The starting design was an antibody Fv modelled against a BON domain-containing protein from Actinomycetes, lying across the target's helices and neighbouring loops. All structures and binding effects here were computed, not measured in a laboratory.

Target: MERYEITVDSPVGPLALEALEGFEVVEISGGHSRLVGSVIDQAAFHGMLNRLHDLRLEIVEIHRMDDT

Starting design: VH: EVQLLESGGGLVQPGGSLRLSCAASGFTIGSYIMSWVRQAPGKGLEWVSSIRGISNKTYYADSVKGRFTISRDNSKNTLYLQMNSLRAEDTAVYYCARIGPPDSYEGGALVVWGQGTTVTVSS VL: QAVLTQPASLSASPGASASLTCTLRSGINVGLRGIYWYQQKPGSPPQYLLRYLSDSLKQQGSGVPSRFSGSKDASANAGILLISGLQSEDEADYYCMIGAMKGDVFGGGTKLTVL

Here is the predicted structure of the unmutated complex.
Amino acid sequence: MERYEITVDSPVGPLALEALEGFEVVEISGGHSRLVGSVIDQAAFHGMLNRLHDLRLEIVEIHRMDDT
Amino acid sequence: EVQLLESGGGLVQPGGSLRLSCAASGFTIGSYIMSWVRQAPGKGLEWVSSIRGISNKTYYADSVKGRFTISRDNSKNTLYLQMNSLRAEDTAVYYCARIGPPDSYEGGALVVWGQGTTVTVSS
Amino acid sequence: QAVLTQPASLSASPGASASLTCTLRSGINVGLRGIYWYQQKPGSPPQYLLRYLSDSLKQQGSGVPSRFSGSKDASANAGILLISGLQSEDEADYYCMIGAMKGDVFGGGTKLTVL
Repeated sequence: MERYEITVDSPVGPLALEALEGFEVVEISGGHSRLVGSVIDQAAFHGMLNRLHDLRLEIVEIHRMDDT
Repeated sequence: EVQLLESGGGLVQPGGSLRLSCAASGFTIGSYIMSWVRQAPGKGLEWVSSIRGISNKTYYADSVKGRFTISRDNSKNTLYLQMNSLRAEDTAVYYCARIGPPDSYEGGALVVWGQGTTVTVSS
Repeated sequence: QAVLTQPASLSASPGASASLTCTLRSGINVGLRGIYWYQQKPGSPPQYLLRYLSDSLKQQGSGVPSRFSGSKDASANAGILLISGLQSEDEADYYCMIGAMKGDVFGGGTKLTVL
């Protein structure tokens, strides 16, 4: 299971988070949302990316968390 | 009360230019992803261009890239499509549309549409 | 090779059900994509109907009757719009859509006739 930090270029609230199972919003600032969560495997990671795209959430930054 | 109203369509010769406008009311366009979608007579829907609310990044269909420019003026709450080097295949009804905000039941969908404005490119 | 393929026409009787398909090109997995559906009547702009990703991740457009529903057929790599209890006002063109990195992609549309 891998932890990721994803920054998207839009505010994200409860309804969008339902589509991003396993992620939570840790910060909303300057019209951006920073999301942190875990995915079980690579198929789940690609599914999460597709859900972000389907919701028109443009990824500004994505990186794997090293400190977990 | 959320509305979009397109204008600026008309008859133009190949190689000509037109600027379409889409006046928004009931919401602030700078906060939303806005799109242009066209429909040629008797044909299906074709996405043309989009502009994102916050980043102002723009995206274009390959068929219009380099010829069309999407923009907006937030002070006038108006979206534009500058169309240059027009071709006969650009003949269509052009719709302005708003994508639902990501934190809504309609997120990701083209929810609000204008009535369309007709562009005819012919000799 | 079209990204989304829809049959050009479909006919069904009032009160029956119509199943409209939207087949994704090979290389795009329907299970991983939200399928958006739009209705368009002559002389009018399109109207958003619904989005379907899964039973837990679906959304009905505002004011859209519950007789419109979405599903997927994974074996056919297709999204499905089901219209039950067909009424004469359901006669329209129906478009599917997926969001793509470079913008939206529409299917060619299906003309539904209610006879």

Numbering is sequential along each chain; binder residues are marked VH or VL, and all others are the target's. VH Arg52, VH Lys57 and VH Tyr59 converged on Glu58, while CDR-H3 reached Gly13 and Leu15. VL Gly34 and VL Tyr36 hydrogen-bonded to Asp54, and both chains met at Arg56.

## Design 1: VH Ile54→Tyr, VL Met101→Ala

VH Ile54 had rested against Gly31, and VL Met101 against His53. The predicted outcome was a gain in binding, and this design became the reference. The tyrosine reached Pro11 as well as Gly31, while the alanine made no lasting contact. Aromatic rings sit well against proline, which may explain the gain, although neither mutation was tested alone.

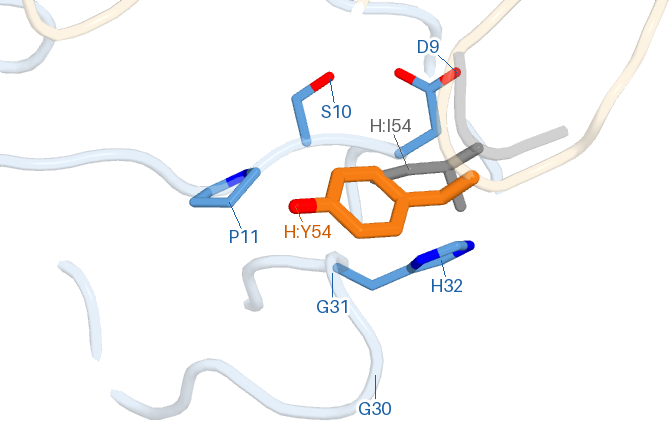
VH Ile54→Tyr near Pro11 and Gly31, with the old side chain gray, the new one orange and target residues blue. These views use one predicted model apiece and draw its polar contacts as dashes; the text follows the consensus of the predictions, so the two can differ.

## Design 2: VH Tyr59→Phe, VL Leu53→Met

VH Tyr59 had hydrogen-bonded to Glu58, and VL Leu53 had leaned on Arg51. Modelled binding was weaker than the reference's. Methionine still met Arg51, but phenylalanine let go of Glu58, and CDR-H3 lost contacts with Gly13 and Leu57. The missing hydroxyl seemed the likelier cause.

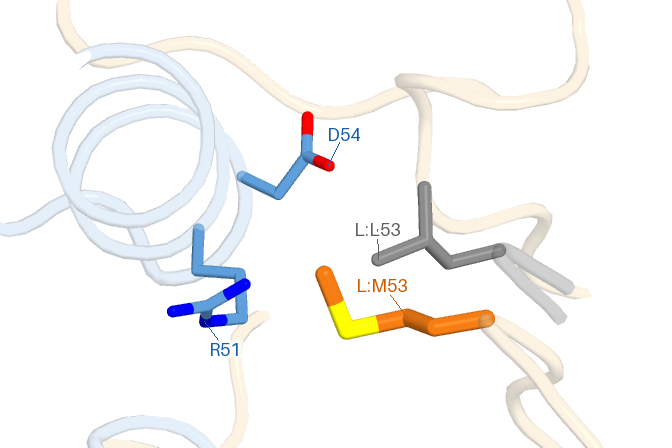
VL Leu53→Met beside Arg51 and Asp54.

## Design 3: VH Asp103→Asn, VL Arg33→Thr

VH Asp103 had lain against Gly13 and Leu15, hydrogen-bonding to the backbone of Leu15 and Ala16; VL Arg33 had grazed Asp54. This form was predicted to grip less tightly. Threonine also grazed Asp54, but asparagine kept only the Gly13 contact. Exposed backbone NH groups at the start of a helix favor a carboxylate, so a neutral amide was probably a poor substitute.

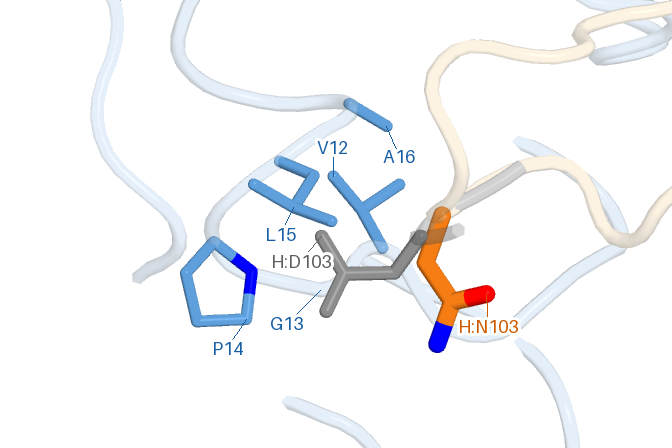
VH Asp103→Asn beside Gly13, Leu15 and Ala16.

## Design 4: VL Leu32→Phe, VL Arg33→His

VL Leu32 and VL Arg33 had only brushed Asn50 and Asp54, respectively. The computed result was a loss of binding. Phenylalanine settled against Asn50, while histidine found no steady partner. These small changes in contact did not explain the loss.

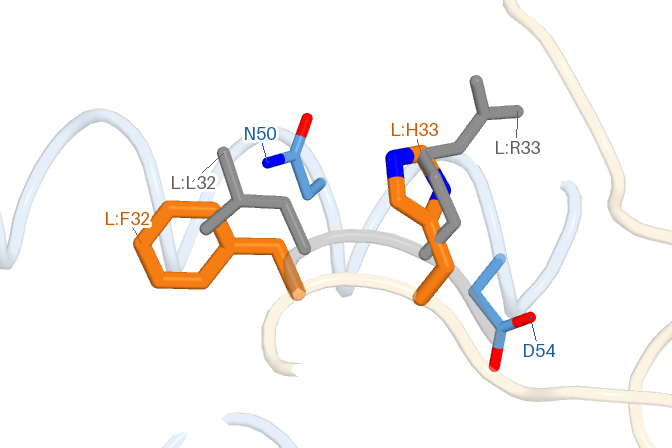
VL Leu32→Phe and VL Arg33→His near Asn50 and Asp54.

## Design 5: VL Met97→Asp, VL Ala100→Tyr

VL Met97 had scarcely reached Arg56, and VL Ala100 had made no stable contact. Predicted binding was stronger than the reference's, and both mutations were carried forward. The aspartate formed a salt bridge with Arg56, and the tyrosine's backbone hydrogen-bonded to the same residue. VL Ala101 now met Glu58, while VH Ile33 left Arg56. Better pairing of the arginine's charge plausibly helped, though the two contributions could not be separated.

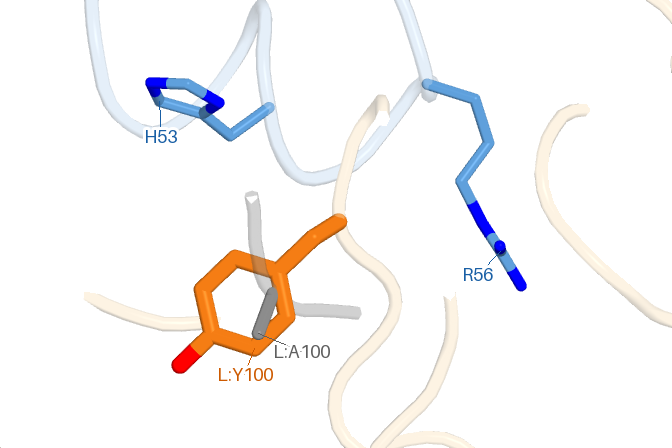
VL Ala100→Tyr near His53 and Arg56.

## Design 6: VH Gly108→Glu, VL Asp97→Trp

Both old residues had engaged Arg56, the glycine through its backbone and the aspartate through a salt bridge. This form was expected to hold the target far less tightly. No reliable pose emerged, so its contacts were unknown. Larger side chains may have crowded the arginine's site.

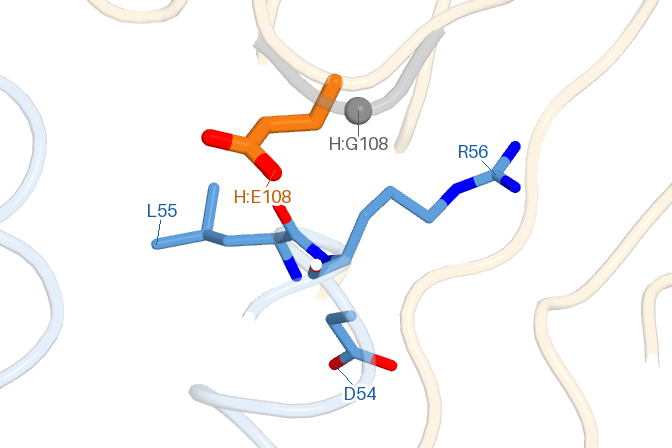
VH Gly108→Glu laid onto the reference's pose, near Asp54, Leu55 and Arg56.

## Design 7: VH Tyr54→Gly, VL Ala101→Val

VH Tyr54 had covered Pro11 and Gly31, and VL Ala101 had touched Glu58. The outcome was a large predicted loss of binding. Glycine kept neither contact, whereas valine reached His53, Arg56 and Glu58, and VH Ile33 returned to Arg56. Losing the ring probably outweighed this added packing, though valine may also have fitted poorly.

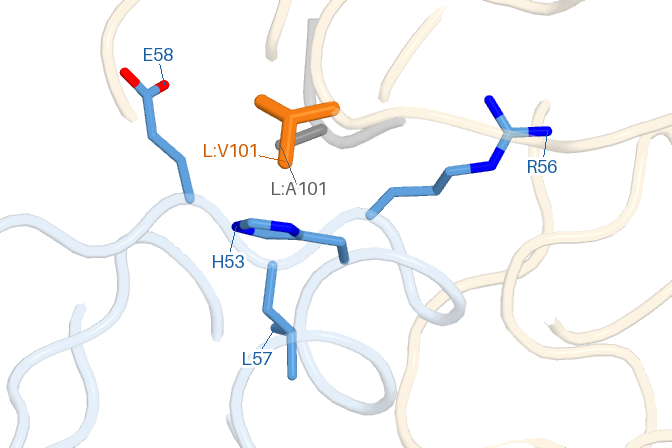
VL Ala101→Val among His53, Arg56 and Glu58.

## Design 8: VH Arg52→Tyr, VL Ala101→Asn

VH Arg52 had formed salt bridges with Asp9 and Glu58 and hydrogen-bonded to the Arg56 backbone; VL Ala101 had sat against Glu58. Computed binding was far weaker than the reference's. The complex could not be placed with confidence. A likely reason was that neutral tyrosine could not replace a positive charge between acidic residues.

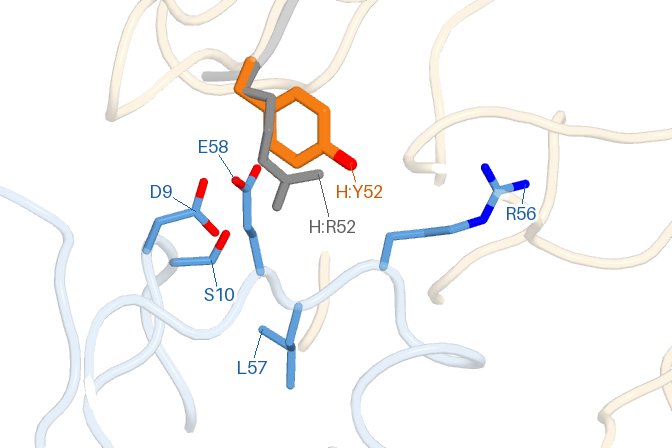
VH Arg52→Tyr laid onto the reference's pose, near Asp9, Arg56 and Glu58.

## Design 9: VH Tyr54→Gly, VL Tyr100→Glu

VH Tyr54 had lain on Pro11 and Gly31, while VL Tyr100 had bonded to Arg56 through its backbone. The modelled grip was much looser. Glutamate preserved the backbone bond, but glycine again lost touch with the target. Both designs carrying this glycine fared badly, which implicated the missing VH ring without isolating it.

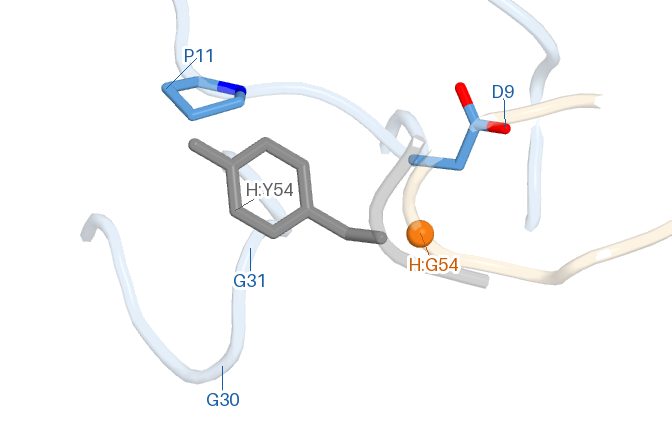
VH Tyr54→Gly near Pro11 and Gly31.

## Design 10: VH Asp103→Phe, VL Arg51→Thr

VH Asp103 had hydrogen-bonded to the backbone of Gly13, Leu15 and Ala16, and the framework residue VL Arg51 had skimmed Leu55. A large loss of binding was predicted. Phenylalanine lay along Pro11, Val12 and Gly13, with a backbone bond to Ala16; threonine made no steady contact. As with asparagine, the trouble was probably removal of the carboxylate capping the helix.

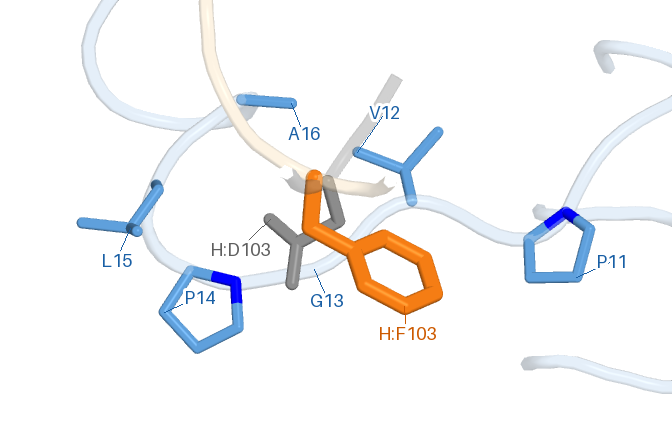
VH Asp103→Phe along the stretch from Pro11 to Ala16.

## Design 11: VL Leu32→Ser, VL Arg51→Tyr

VL Leu32 had lightly touched Asn50 and Asp54, as VL Arg51 had Leu55. Predicted binding fell below the reference's. Serine brushed Asp54, and tyrosine packed against Leu15 and Leu55. Elsewhere, VH Pro102 traded Leu57 for Pro11 and Gly13, VH Tyr54 lost Pro11, and VH Ile99 lost Arg56. Accommodating the new ring may have disturbed the seating of VH.

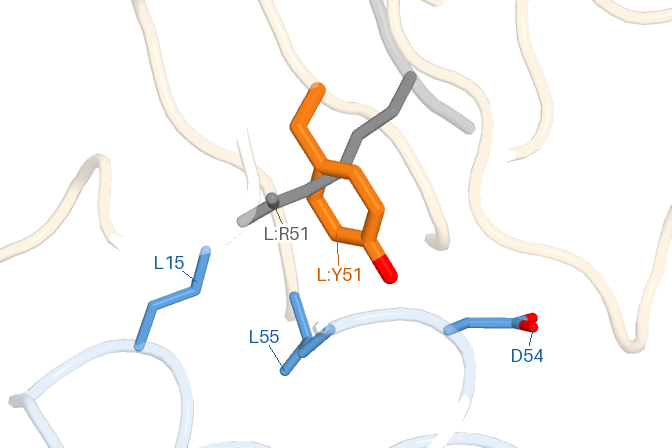
VL Arg51→Tyr near Leu15, Asp54 and Leu55.

## Design 12: VL Tyr36→Leu, VL Gly99→Asn

VL Tyr36 had hydrogen-bonded to the Asp54 backbone, and VL Gly99 had just reached His53, Asp54 and Arg56. This form was computed to grip far less tightly. Asparagine bonded to the His53 backbone and met Arg56, but leucine lost contact, and VH Asp103 slipped off Leu15. Either the lost hydroxyl or added bulk at the glycine position could have been responsible.

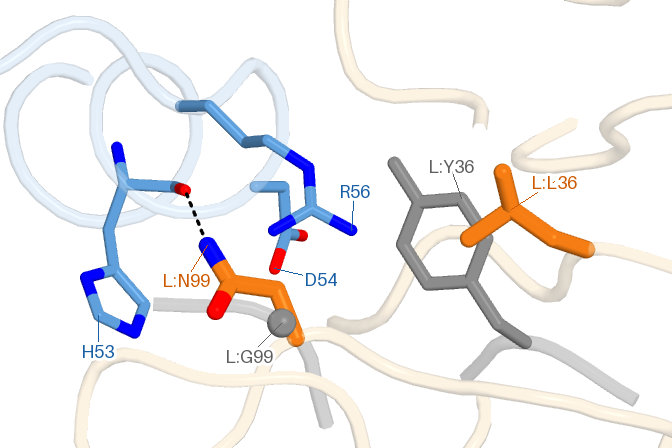
VL Gly99→Asn and VL Tyr36→Leu around His53, Asp54 and Arg56.

## Design 13: VH Pro102→Phe, VL Asp104→Gln

VH Pro102 had nestled against Ser10 and Leu57, and VL Asp104 had formed a salt bridge with Arg56. The modelled outcome was a large loss of binding. Phenylalanine kept the proline's contacts and added a backbone bond to Gly13, but VH Asp103 lost Leu15. Glutamine merely rested on Arg56. The missing charge and disturbed helix cap were both plausible causes.

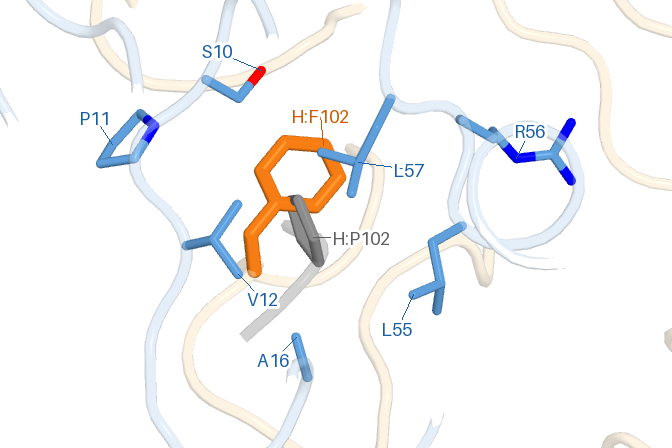
VH Pro102→Phe near Ser10, Pro11 and Leu57.

## Design 14: VL Arg33→Tyr, VL Tyr100→Thr

In the reference, VL Arg33 had touched Asn50 and formed a salt bridge with Asp54, while the VL Tyr100 backbone had bonded to Arg56. Predicted binding was far weaker than the reference's. The new tyrosine had no steady partner; threonine kept the backbone bond and added His53. Packing on Leu15, Arg51 and Leu57 was lost elsewhere, suggesting a wider loosening.

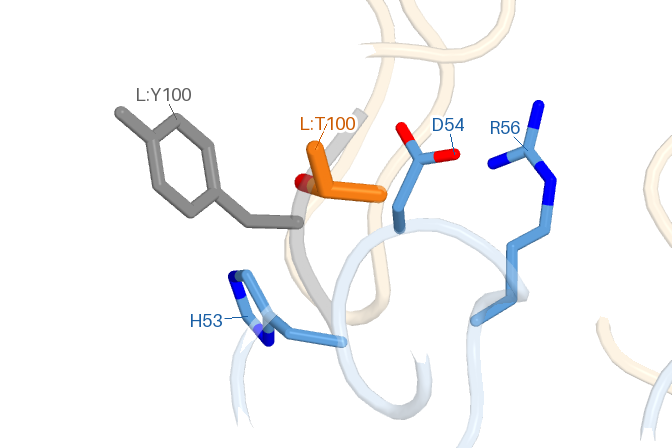
VL Tyr100→Thr near His53, Asp54 and Arg56.

## Design 15: VL Arg33→Tyr, VL Ala101→Gly

VL Arg33 had engaged Asn50 and Asp54, and VL Ala101 had rested on Glu58. This form was predicted to grip more tightly and became the reference. Tyrosine only grazed Asp54, but the glycine's backbone hydrogen-bonded to His53. VL Tyr36 gained Arg56 and VH Asp103 gained Val12, while VL Tyr100 lost its bond to Arg56. Glycine's flexibility may have let the loop settle differently. Since design 14 shared VL Tyr33, the difference between them lay at VL positions 100 and 101.

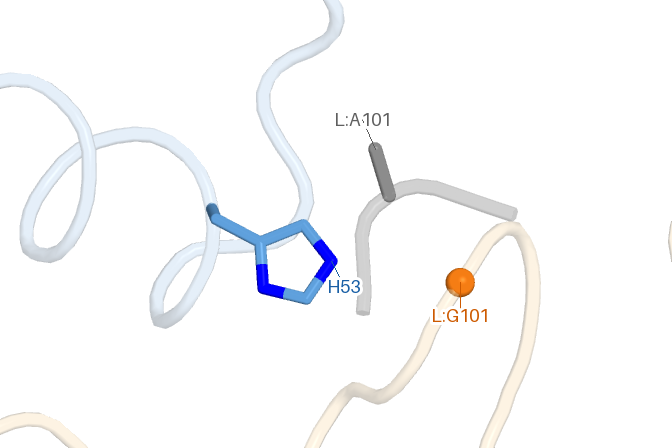
VL Ala101→Gly beside His53, with the old binder laid onto the new pose.

## What the predictions favored

Design 15 was the best overall, with a confidently modelled interface and far stronger predicted binding than the start. It carried VH Ile54→Tyr and, in VL, Arg33→Tyr, Met97→Asp, Ala100→Tyr and Met101→Gly.

Final design: VH: EVQLLESGGGLVQPGGSLRLSCAASGFTIGSYIMSWVRQAPGKGLEWVSSIRGYSNKTYYADSVKGRFTISRDNSKNTLYLQMNSLRAEDTAVYYCARIGPPDSYEGGALVVWGQGTTVTVSS VL: QAVLTQPASLSASPGASASLTCTLRSGINVGLYGIYWYQQKPGSPPQYLLRYLSDSLKQQGSGVPSRFSGSKDASANAGILLISGLQSEDEADYYCDIGYGKGDVFGGGTKLTVL

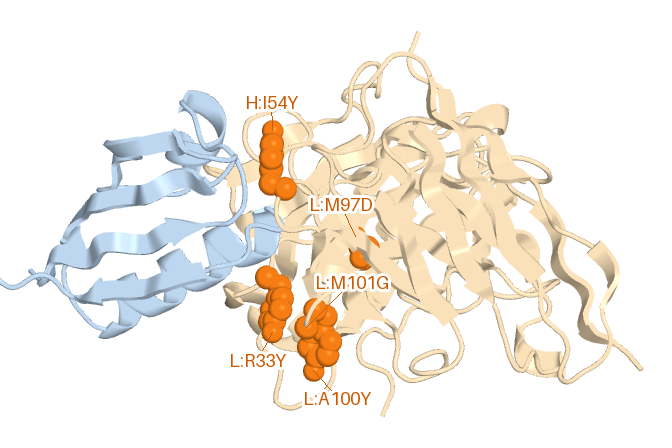
The final complex, with the target pale blue, the binder pale orange and side chains that differ from the start as orange spheres.

The predictions favored complementary charge around the target's Arg56–Glu58 loop: aspartates at VL 97 and 104 for Arg56, and arginine at VH 52 for Asp9 and Glu58, supported by VH Lys57. They also favored a carboxylate at VH 103 for the backbone at Leu15 and Ala16, tyrosine hydroxyls at VH 59 and VL 36, an aromatic ring at VH 54 against Pro11, and tyrosine followed by glycine at VL 100 and 101. Because mutations came in pairs, each preference remained an inference.

The changes to avoid were those that removed these charges, hydroxyls or rings, or added bulk near Arg56 at VH 108, VL 97 or VL 99. Extra packing did not rescue designs that gave up these anchors.